How does one small protein cover exposed tryptophans and prolines while also satisfying the backbone groups and charged side chains around them? That is the problem posed by this site on 2-amino-4-hydroxy-6-hydroxymethyldihydropteridine pyrophosphokinase, a surface made mostly of loops.

The target sequence is: MQVFIGLGSNLDNPAAQLKSALAAIRAHSEIALICCSPFYRSIAVGPPQPDYVNAVAELQTNLKPEPLLDALQAIENDHGRVRTEHWGARTLDLDLLLYGDTTLNTVRLTVPHPWMTARNFVLRPLCDIAPELVIPGGDAVESYLAGVGDQGLIRLDEDN

The starting design, a helical minibinder of 78 residues, is: QYYPFLKMLLESTESEAIKKLLEEIYDKFMEIKENEEGAEAKNKAFKFAAKKIAKLPKEKRLEAAQLIDNLVREIFDQ

This is the structural model for those sequences.
């Protein structure tokens, strides 16, 4: 099953947190990492807090949606939550965005992710790796991105 | 416990429509937090907020989503 996830961090070297999460995903026996978008720095809005680094990854797995959610949460937990003296900071977020062409609405999980169409830090990197993707029950990712814009996003170059 | 955080968010925008939405979202999130935990609480919070954001004019939706993301992370991310 083709899957898309969102990755985000604004603590403890955020780019390194995302790289560590991708390595954990790549090492998982039931998940294959197909590709990852460029990393983006997104300017934090609201209370003073560090900027985020965000990316989107394409996965392949035979795990069903809720076992997949459990695996992602286990990776988040391994990176810990570090509450600083500043509000809103988070070590690692992993969000399930899309699970094939499936529409799911369980008590634990909604797919497509209900906020993905309002999050330019999801739409921009998703469009980078899947420019022709149409969200199940919705429109093309590129159309949503055009509507919200990419203000406050800075693409980070790869070290290599 | 989270009210001082809401006040900071209200001060982060000049939009009265977004301020009113933040207060409504906050009240709902406190209700969810009292009755739900874990993935269920977060999922319910996202679904409620998505409905409310969709009712805003398109040009306000990004700012609103960004501010409400702060509430979700502060209240529900454990």
């Amino acid at each position: 099953m083709q899957v898309f996830i969102g990755l985000g961090s604004n603590l403890d070297n955020p780019a390194a947190q995302l790289k560590s999460a991708l390595a954990a995903i790549r090492a998982h026996s039931e998940i294959a990492l197909i590709c990852c978008s460029p990393f983006y720095r997104s300017i934090a809005v609201g209370p003073p807090q560090p900027d985020y680094v965000n990316a989107v990854a394409e996965l392949q797995t035979n795990l069903k949606p809720e076992p997949l959610l459990d695996a992602l949460q286990a990776i988040e937990n391994d990176h810990g939550r570090v509450r600083t003296e500043h509000w809103g900071a988070r070590t690692l977020d992993l969000d399930l965005l899309l699970y094939g062409d499936t529409t799911l609405n369980t008590v634990r999980l909604t797919v497509p992710h209900p906020w993905m169409t309002a999050r330019n830090f999801v739409l921009r990197p998703l469009c980078d790796i899947a420019p022709e993707l149409v969200i199940p029950g919705g429109d093309a990712v590129e159309s949503y991105l055009a509507g919200v814009g990419d203000q406050g996003l800075i693409r980070l170059d790869e070290d290599n | 416990q989270y009210y001082p955080f809401l006040k900071m968010l209200l001060e982060s925008t000049e939009s009265e429509a977004i301020k009113k939405l933040l207060e409504e979202i906050y009240d709902k999130f406190m209700e969810i937090k009292e009755n739900e935990e874990g993935a269920e609480a977060k999922n319910k919070a996202f679904k409620f907020a998505a409905k409310k954001i969709a009712k805003l004019p398109k040009e306000k939706r990004l700012e609103a989503a960004q501010l409400i993301d702060n509430l979700v992370r502060e209240i529900f991310d454990q």

All structures here are predictions, and every change in binding is computed from them rather than measured. Each round mutates the working design, the best binder so far, and is judged against it. Mutations carry forward only when the variant ranks higher.

Round 1 introduces p.Ala50Gly in helix 3, where the alanine methyl rests on target Pro114. The variant ranks higher and becomes the working design. Glycine only grazes target Pro114 and Trp115, but binder Asp69 gains a hydrogen bond to that tryptophan and binder Asn43 meets target Val107. Removing the methyl may let the helices settle closer.

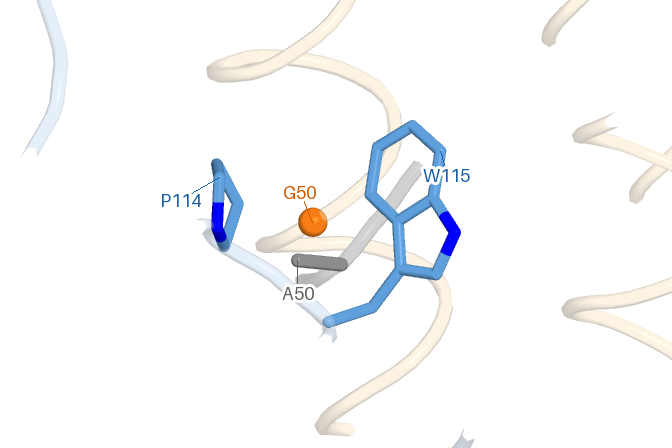
The p.Ala50Gly mutation beside target Pro114 and Trp115, with the old side chain in gray, the new in orange and target residues in blue. Each close-up shows one of several predicted models, with close polar atoms joined by dashes; the description keeps to bonds found in a majority of the models.

Round 2 makes the same substitution next door, p.Ala49Gly, at an alanine lying against target Trp115. This variant ranks lower. Glycine hardly reaches the ring, and the tryptophan's hydrogen bond moves from binder Asp69 to the backbone of binder Phe46. This methyl probably helps position the indole.

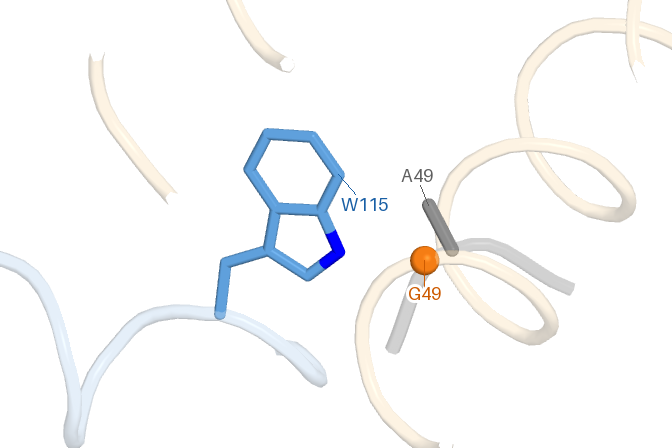
The p.Ala49Gly mutation beside target Trp115.

In round 3, p.Leu9Ala shortens a helix 1 leucine that contacts target Pro47. The mutation is predicted to weaken binding greatly. No reliable pose emerges, so new contacts cannot be read. Alanine may be too short to supply the nonpolar cover that a proline ring favors.

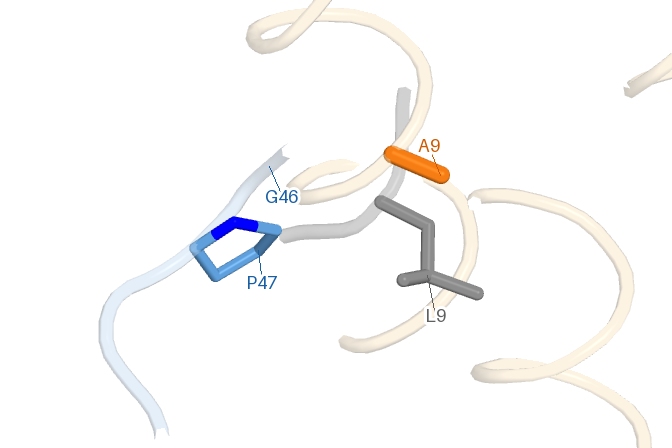
The p.Leu9Ala mutation with target Gly46 and Pro47.

Round 4 tests p.Phe46Leu in helix 3, where the phenyl ring touches target Pro114 and Trp115. It is computed to be favorable and joins the working design. Leucine retains only the tryptophan contact. A smaller aliphatic group may fit more easily beside the indole, although the contacts alone do not explain the gain.

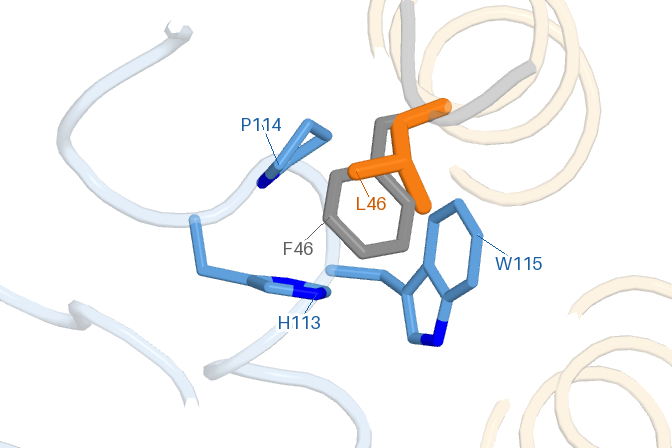
The p.Phe46Leu mutation with target His113, Pro114 and Trp115.

Round 5 combines p.Pro4Glu + p.Lys58Pro + p.Asn70Gln. In helix 1, Pro4 leans on target Trp87. In helix 4, Lys58 has no lasting partner, while Asn70 hydrogen-bonds to target Gln49 and the backbone of target Val45. The combination ranks far lower.

Binder Glu4 loses the tryptophan, Pro58 reaches target Gly147, and Gln70 keeps both hydrogen bonds. Binder Ala65 and Gln66 lose their respective contacts with target Trp115 and Ile43. Lost nonpolar cover or a longer amide displacing helix 4 could be responsible, but neither is isolated.

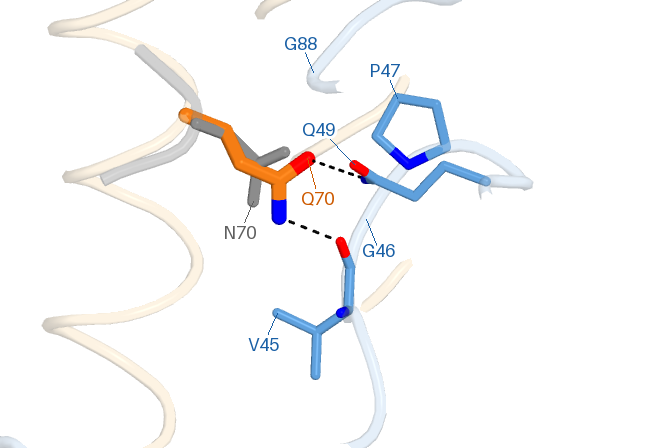
The p.Asn70Gln mutation among target Val45, Gly46, Pro47, Gln49 and Gly88.

Round 6 brings p.Lys47Arg + p.Glu59Ser + p.Asp77Glu. Lys47, in helix 3, hydrogen-bonds to target Asn105 and touches target Thr110. Glu59, in helix 4, makes no consistent contact, and Asp77, in the binder's tail, sits near the like-charged target Asp93. Predicted binding is essentially unchanged.

Binder Arg47 keeps the lysine's partners and Ser59 remains unengaged. Binder Glu77 forms a salt bridge and a backbone hydrogen bond with target Arg90, yet stays near target Asp93. Preserving the charge at both contacting positions may explain the even result.

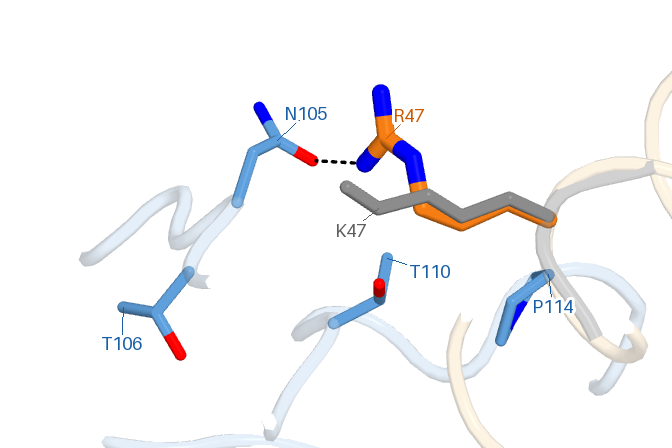
The p.Lys47Arg mutation with target Asn105, Thr106, Thr110 and Pro114.

Round 7 applies p.Ala49Gly with leucine now at binder position 46, again removing a methyl from target Trp115. The variant underperforms in silico by a wide margin. Glycine scarcely meets the ring, binder Ala65 loses it, and binder Gln66 gives up its hydrogen bond to the target Ile43 backbone. A small gap on helix 3 seems to disturb helix 4 as well.

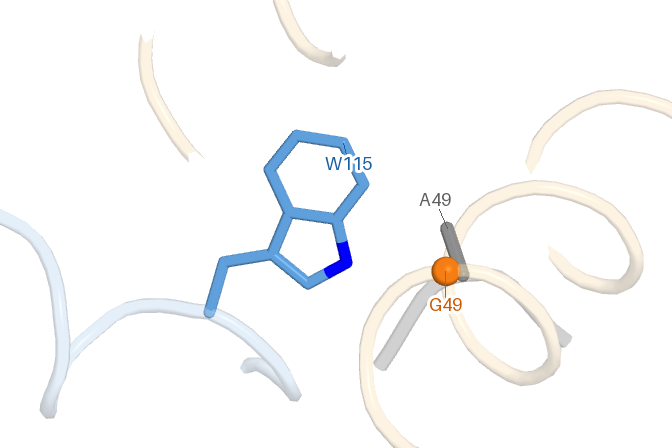
The p.Ala49Gly mutation next to target Trp115.

Round 8 tries p.Ala49Gly + p.Glu59Ser + p.Leu62Asn. Ala49 contacts target Trp115, Glu59 has no regular partner, and Leu62, in helix 4, lies against target Arg119, Asn120, Val148 and Gln151. The variant ranks about level with the working design, which stays in place.

Binder Gly49 again makes little contact, and Ser59 brushes target Gly147. Binder Asn62, however, hydrogen-bonds to the backbone of target Ala118 and Asn120. Since the glycine alone is unfavorable, its companions apparently compensate, plausibly through these new bonds.

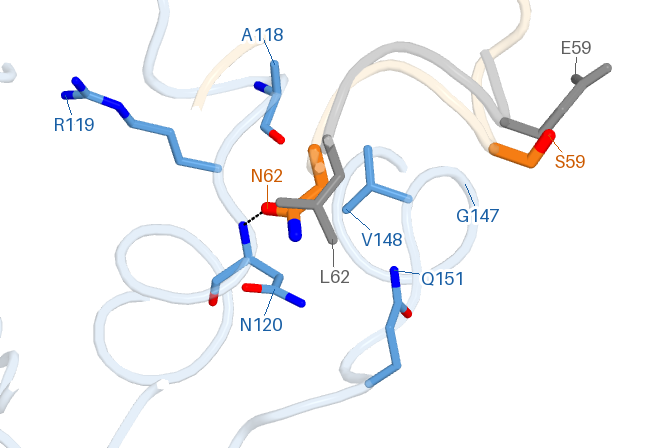
The p.Leu62Asn + p.Glu59Ser mutations near target Ala118, Arg119, Asn120, Gly147, Val148 and Gln151.

Round 9 makes p.Asn43Tyr in helix 3. The asparagine nestles against target Val107, Arg108 and Leu109, hydrogen-bonding to the target backbone at Thr106, Val107 and Thr110 and to the Thr110 side chain. The mutation is computed to be highly unfavorable, and the binder cannot be placed with confidence. A bulky phenol probably cannot enter this loop or reproduce a compact amide's donor and acceptor pattern.

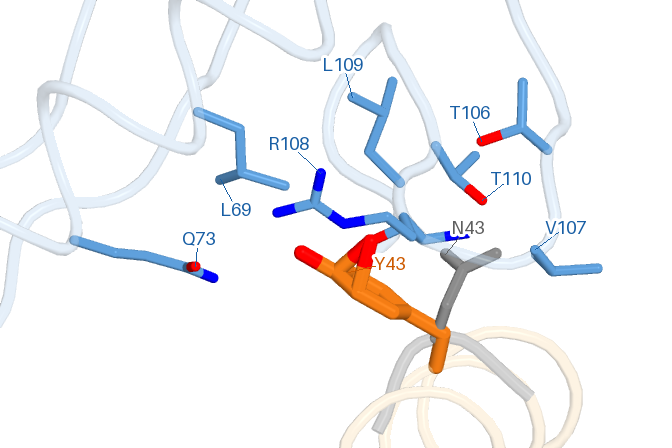
The p.Asn43Tyr mutation at the target loop from Thr106 to Thr110.

Round 10 joins p.Asn43Gln + p.Leu62Gly + p.Asn70Gln. Asn43 bonds to that same loop, Leu62 covers the patch around target Asn120, and Asn70 bonds to target Val45 and Gln49. The set is predicted to diminish binding sharply, leaving no trustworthy pose. An extra methylene may misalign either amide, and glycine removes packing and can destabilize a helix, so the blame cannot be assigned.

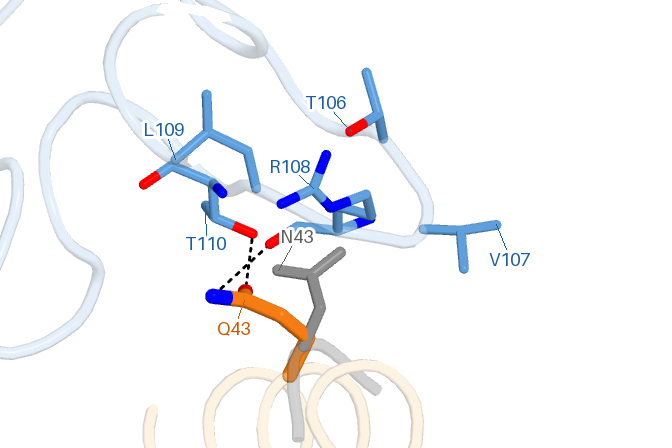
The p.Asn43Gln mutation with target Thr106, Val107, Arg108, Leu109 and Thr110.

In round 11, p.Arg73Gln replaces a helix 4 arginine that hydrogen-bonds to target Tyr52, contacts target Arg90 and forms a salt bridge with target Asp93. The design ranks lower. Glutamine still touches Arg90 and hydrogen-bonds to Asp93, but loses Tyr52 and the charge pairing. Both reach and positive charge likely matter here.

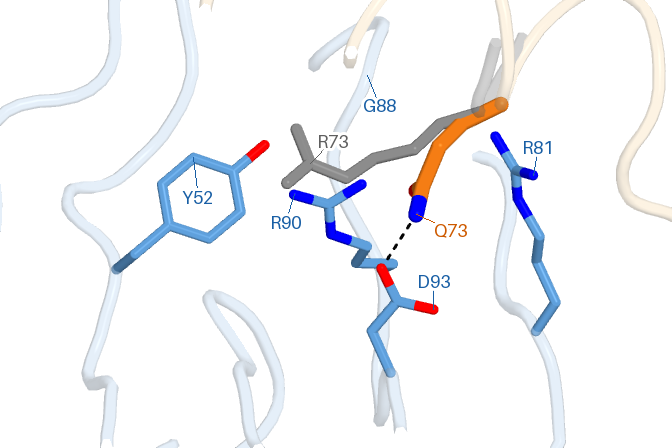
The p.Arg73Gln mutation among target Tyr52, Arg81, Gly88, Arg90 and Asp93.

Round 12 examines p.Glu40Asp, at a helix 3 glutamate resting on target Val107. This is predicted to weaken binding. Aspartate keeps that contact, while the distant binder Leu62 loses target Val148. The local contacts offer no clear explanation, though a shorter chain may hold its charge nearer the nonpolar valine.

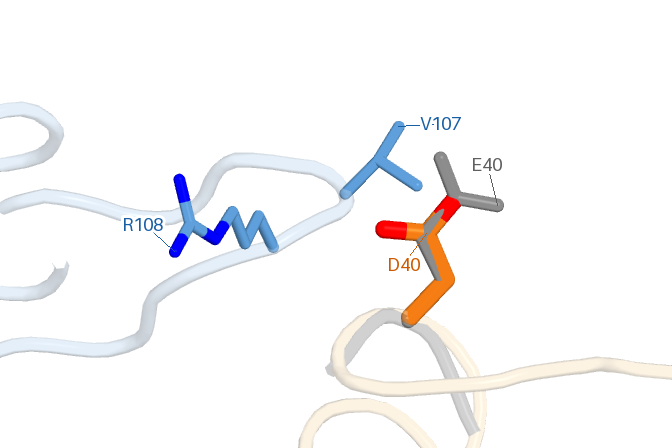
The p.Glu40Asp mutation beside target Val107 and Arg108.

Round 13 makes the reverse exchange in helix 4, p.Asp69Glu, where aspartate hydrogen-bonds to target Trp115 and pairs with target Arg119. The variant ranks far lower. Glutamate preserves the salt bridge but merely touches the tryptophan, and binder Leu62, Ala65 and Glu74 all lose packing contacts. The carboxylate probably needs aspartate's shorter reach to serve both partners.

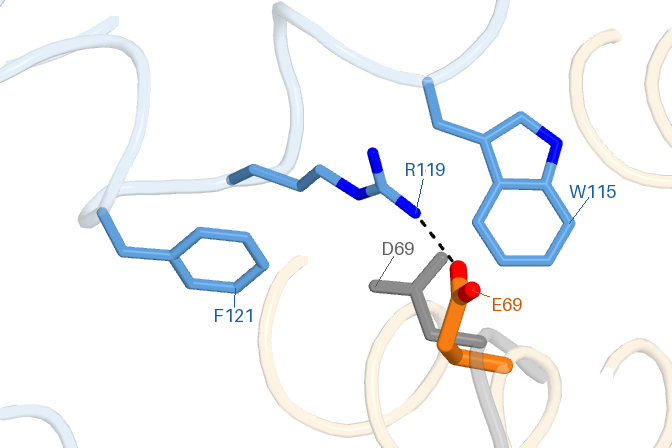
The p.Asp69Glu mutation with target Trp115, Arg119 and Phe121.

Round 14 combines p.Glu40Ser + p.Lys47Arg + p.Leu67Gln. Glu40 touches target Val107, Lys47 engages target Asn105 and Thr110, and Leu67, in helix 4, meets target Val45. The trio outperforms the working design in silico, and all three mutations carry forward.

Each new residue keeps its predecessor's partners, with Arg47 adding packing against target Asn105, and binder Leu9 regains a contact with target Pro47 that comes and goes between models. Removing the charge beside target Val107 may help, which would fit the aspartate result, but no single mutation can be credited.

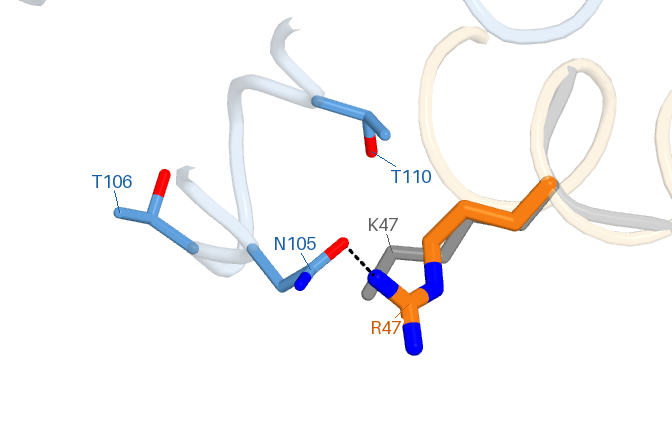
The p.Lys47Arg mutation beside target Asn105, Thr106 and Thr110.

Round 15 turns to p.Ile53Met, at a helix 3 isoleucine bordering target Trp115. The change is computed to be unfavorable. Methionine still meets the ring, and binder Glu74 and Asp77 even gain hydrogen bonds, so the contacts do not account for the loss. Perhaps branched isoleucine offers a firmer surface than flexible methionine.

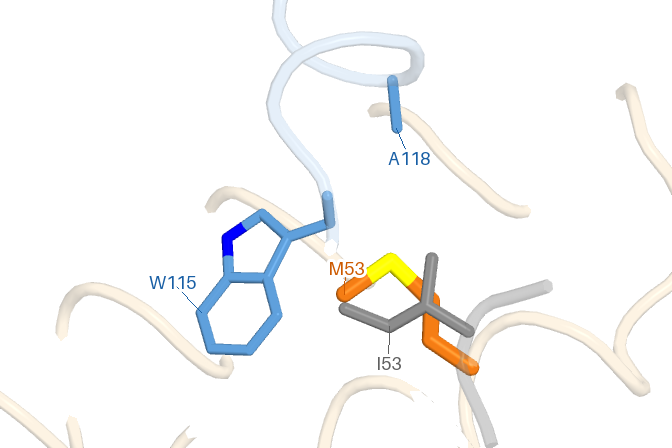
The p.Ile53Met mutation with target Trp115 and Ala118.

Round 16 isolates p.Asp77Glu, with the aspartate now forming a salt bridge to target Arg81 close to target Asp93. The ranking hardly moves. Glutamate lies against Arg81 and makes a backbone hydrogen bond to it, while the like charge remains nearby. The tail presumably has room for either acid.

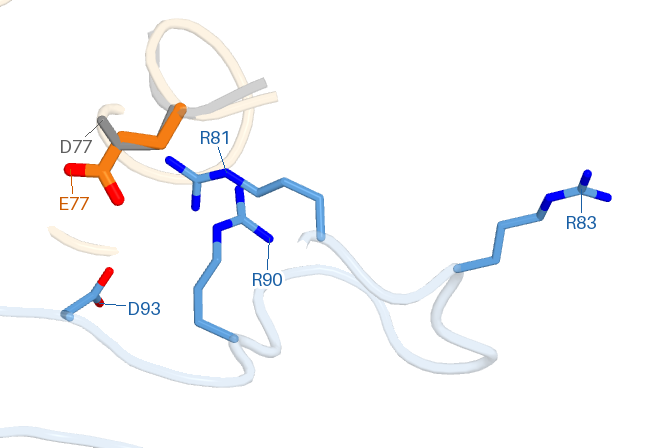
The p.Asp77Glu mutation among target Arg81, Arg83, Arg90 and Asp93.

In round 17, p.Glu63Leu replaces a helix 4 glutamate that just skims target Val45. The mutation is computed to be neutral. Leucine does settle against the valine, but a contact at the rim may bury too little surface to matter.

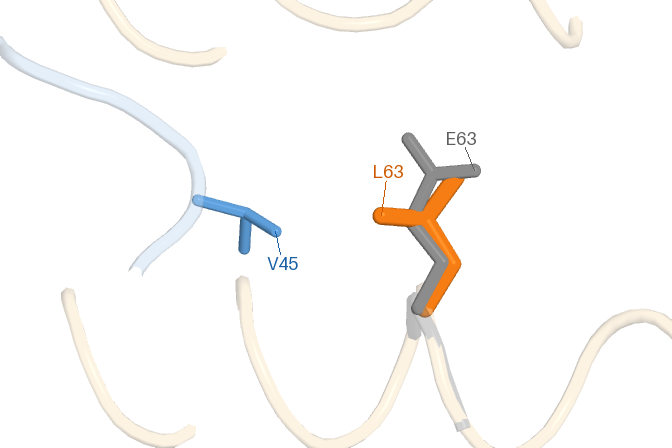
The p.Glu63Leu mutation beside target Val45.

Round 18 tests p.Lys58Pro + p.Glu59Ser + p.Asp77Glu. Neither Lys58 nor Glu59 holds the target steadily, while Asp77 pairs with target Arg81. The variant performs about equally in silico and is not adopted. Binder Pro58 brushes target Gly147 and Val148, Ser59 stays free, and Glu77 switches its salt bridge to target Arg90. These positions seem tolerant, which suggests that round 5 suffers mainly from its mutations at position 4 or 70.

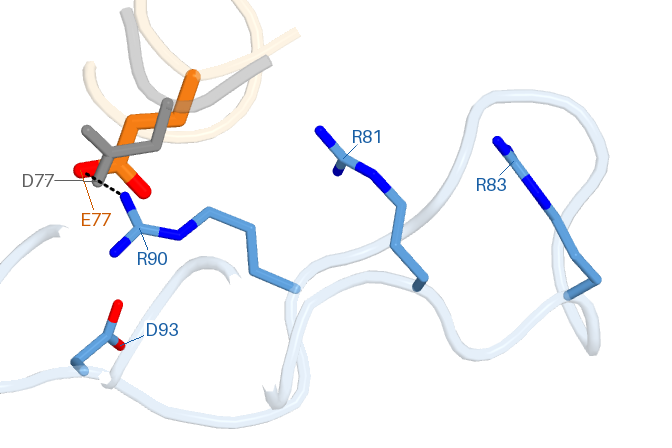
The p.Asp77Glu mutation with target Arg81, Arg83, Arg90 and Asp93.

The best design overall is the one from round 14, carrying p.Glu40Ser + p.Phe46Leu + p.Lys47Arg + p.Ala50Gly + p.Leu67Gln. It ranks far higher than the start, and its interface is predicted with confidence.

Its sequence is: QYYPFLKMLLESTESEAIKKLLEEIYDKFMEIKENEEGASAKNKALRFAGKKIAKLPKEKRLEAAQQIDNLVREIFDQ

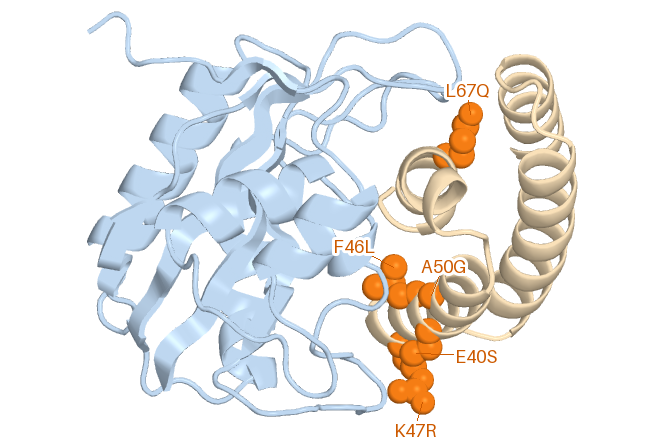
The whole final complex, with the target in pale blue, the binder in pale orange and side chains that differ from the start as orange spheres.

What the predictions favor is, first, a close fit around target Trp115, supplied by binder Leu46, Ala49, Ile53, Ala65, Ile68 and Val72. More bulk is not automatically useful: leucine is preferred to phenylalanine at 46 and glycine to alanine at 50, yet position 49 does better with its methyl. A second nonpolar patch, target Pro47 and Trp87, is covered by helix 1, where binder position 9 strongly prefers leucine to alanine.

The predictions also favor polar groups of particular lengths. These are asparagine at binder position 43 for the target loop backbone, aspartate at 69 for target Trp115 and Arg119, and arginine at 73 for target Tyr52 and its neighbors. Asparagine at 70, serine at 40, arginine at 47 and glutamine at 67 are supported only by combined mutations. Binder positions 58, 59, 63 and 77 accept the substitutions tried with little predicted effect.

The changes to avoid in the binder are trimming Leu9 or Ala49 without compensation, enlarging Asn43 or Asp69, replacing Arg73 with a shorter neutral residue, and placing aspartate at 40 or methionine at 53. At the center of this modelled interface, even one added methylene can be costly.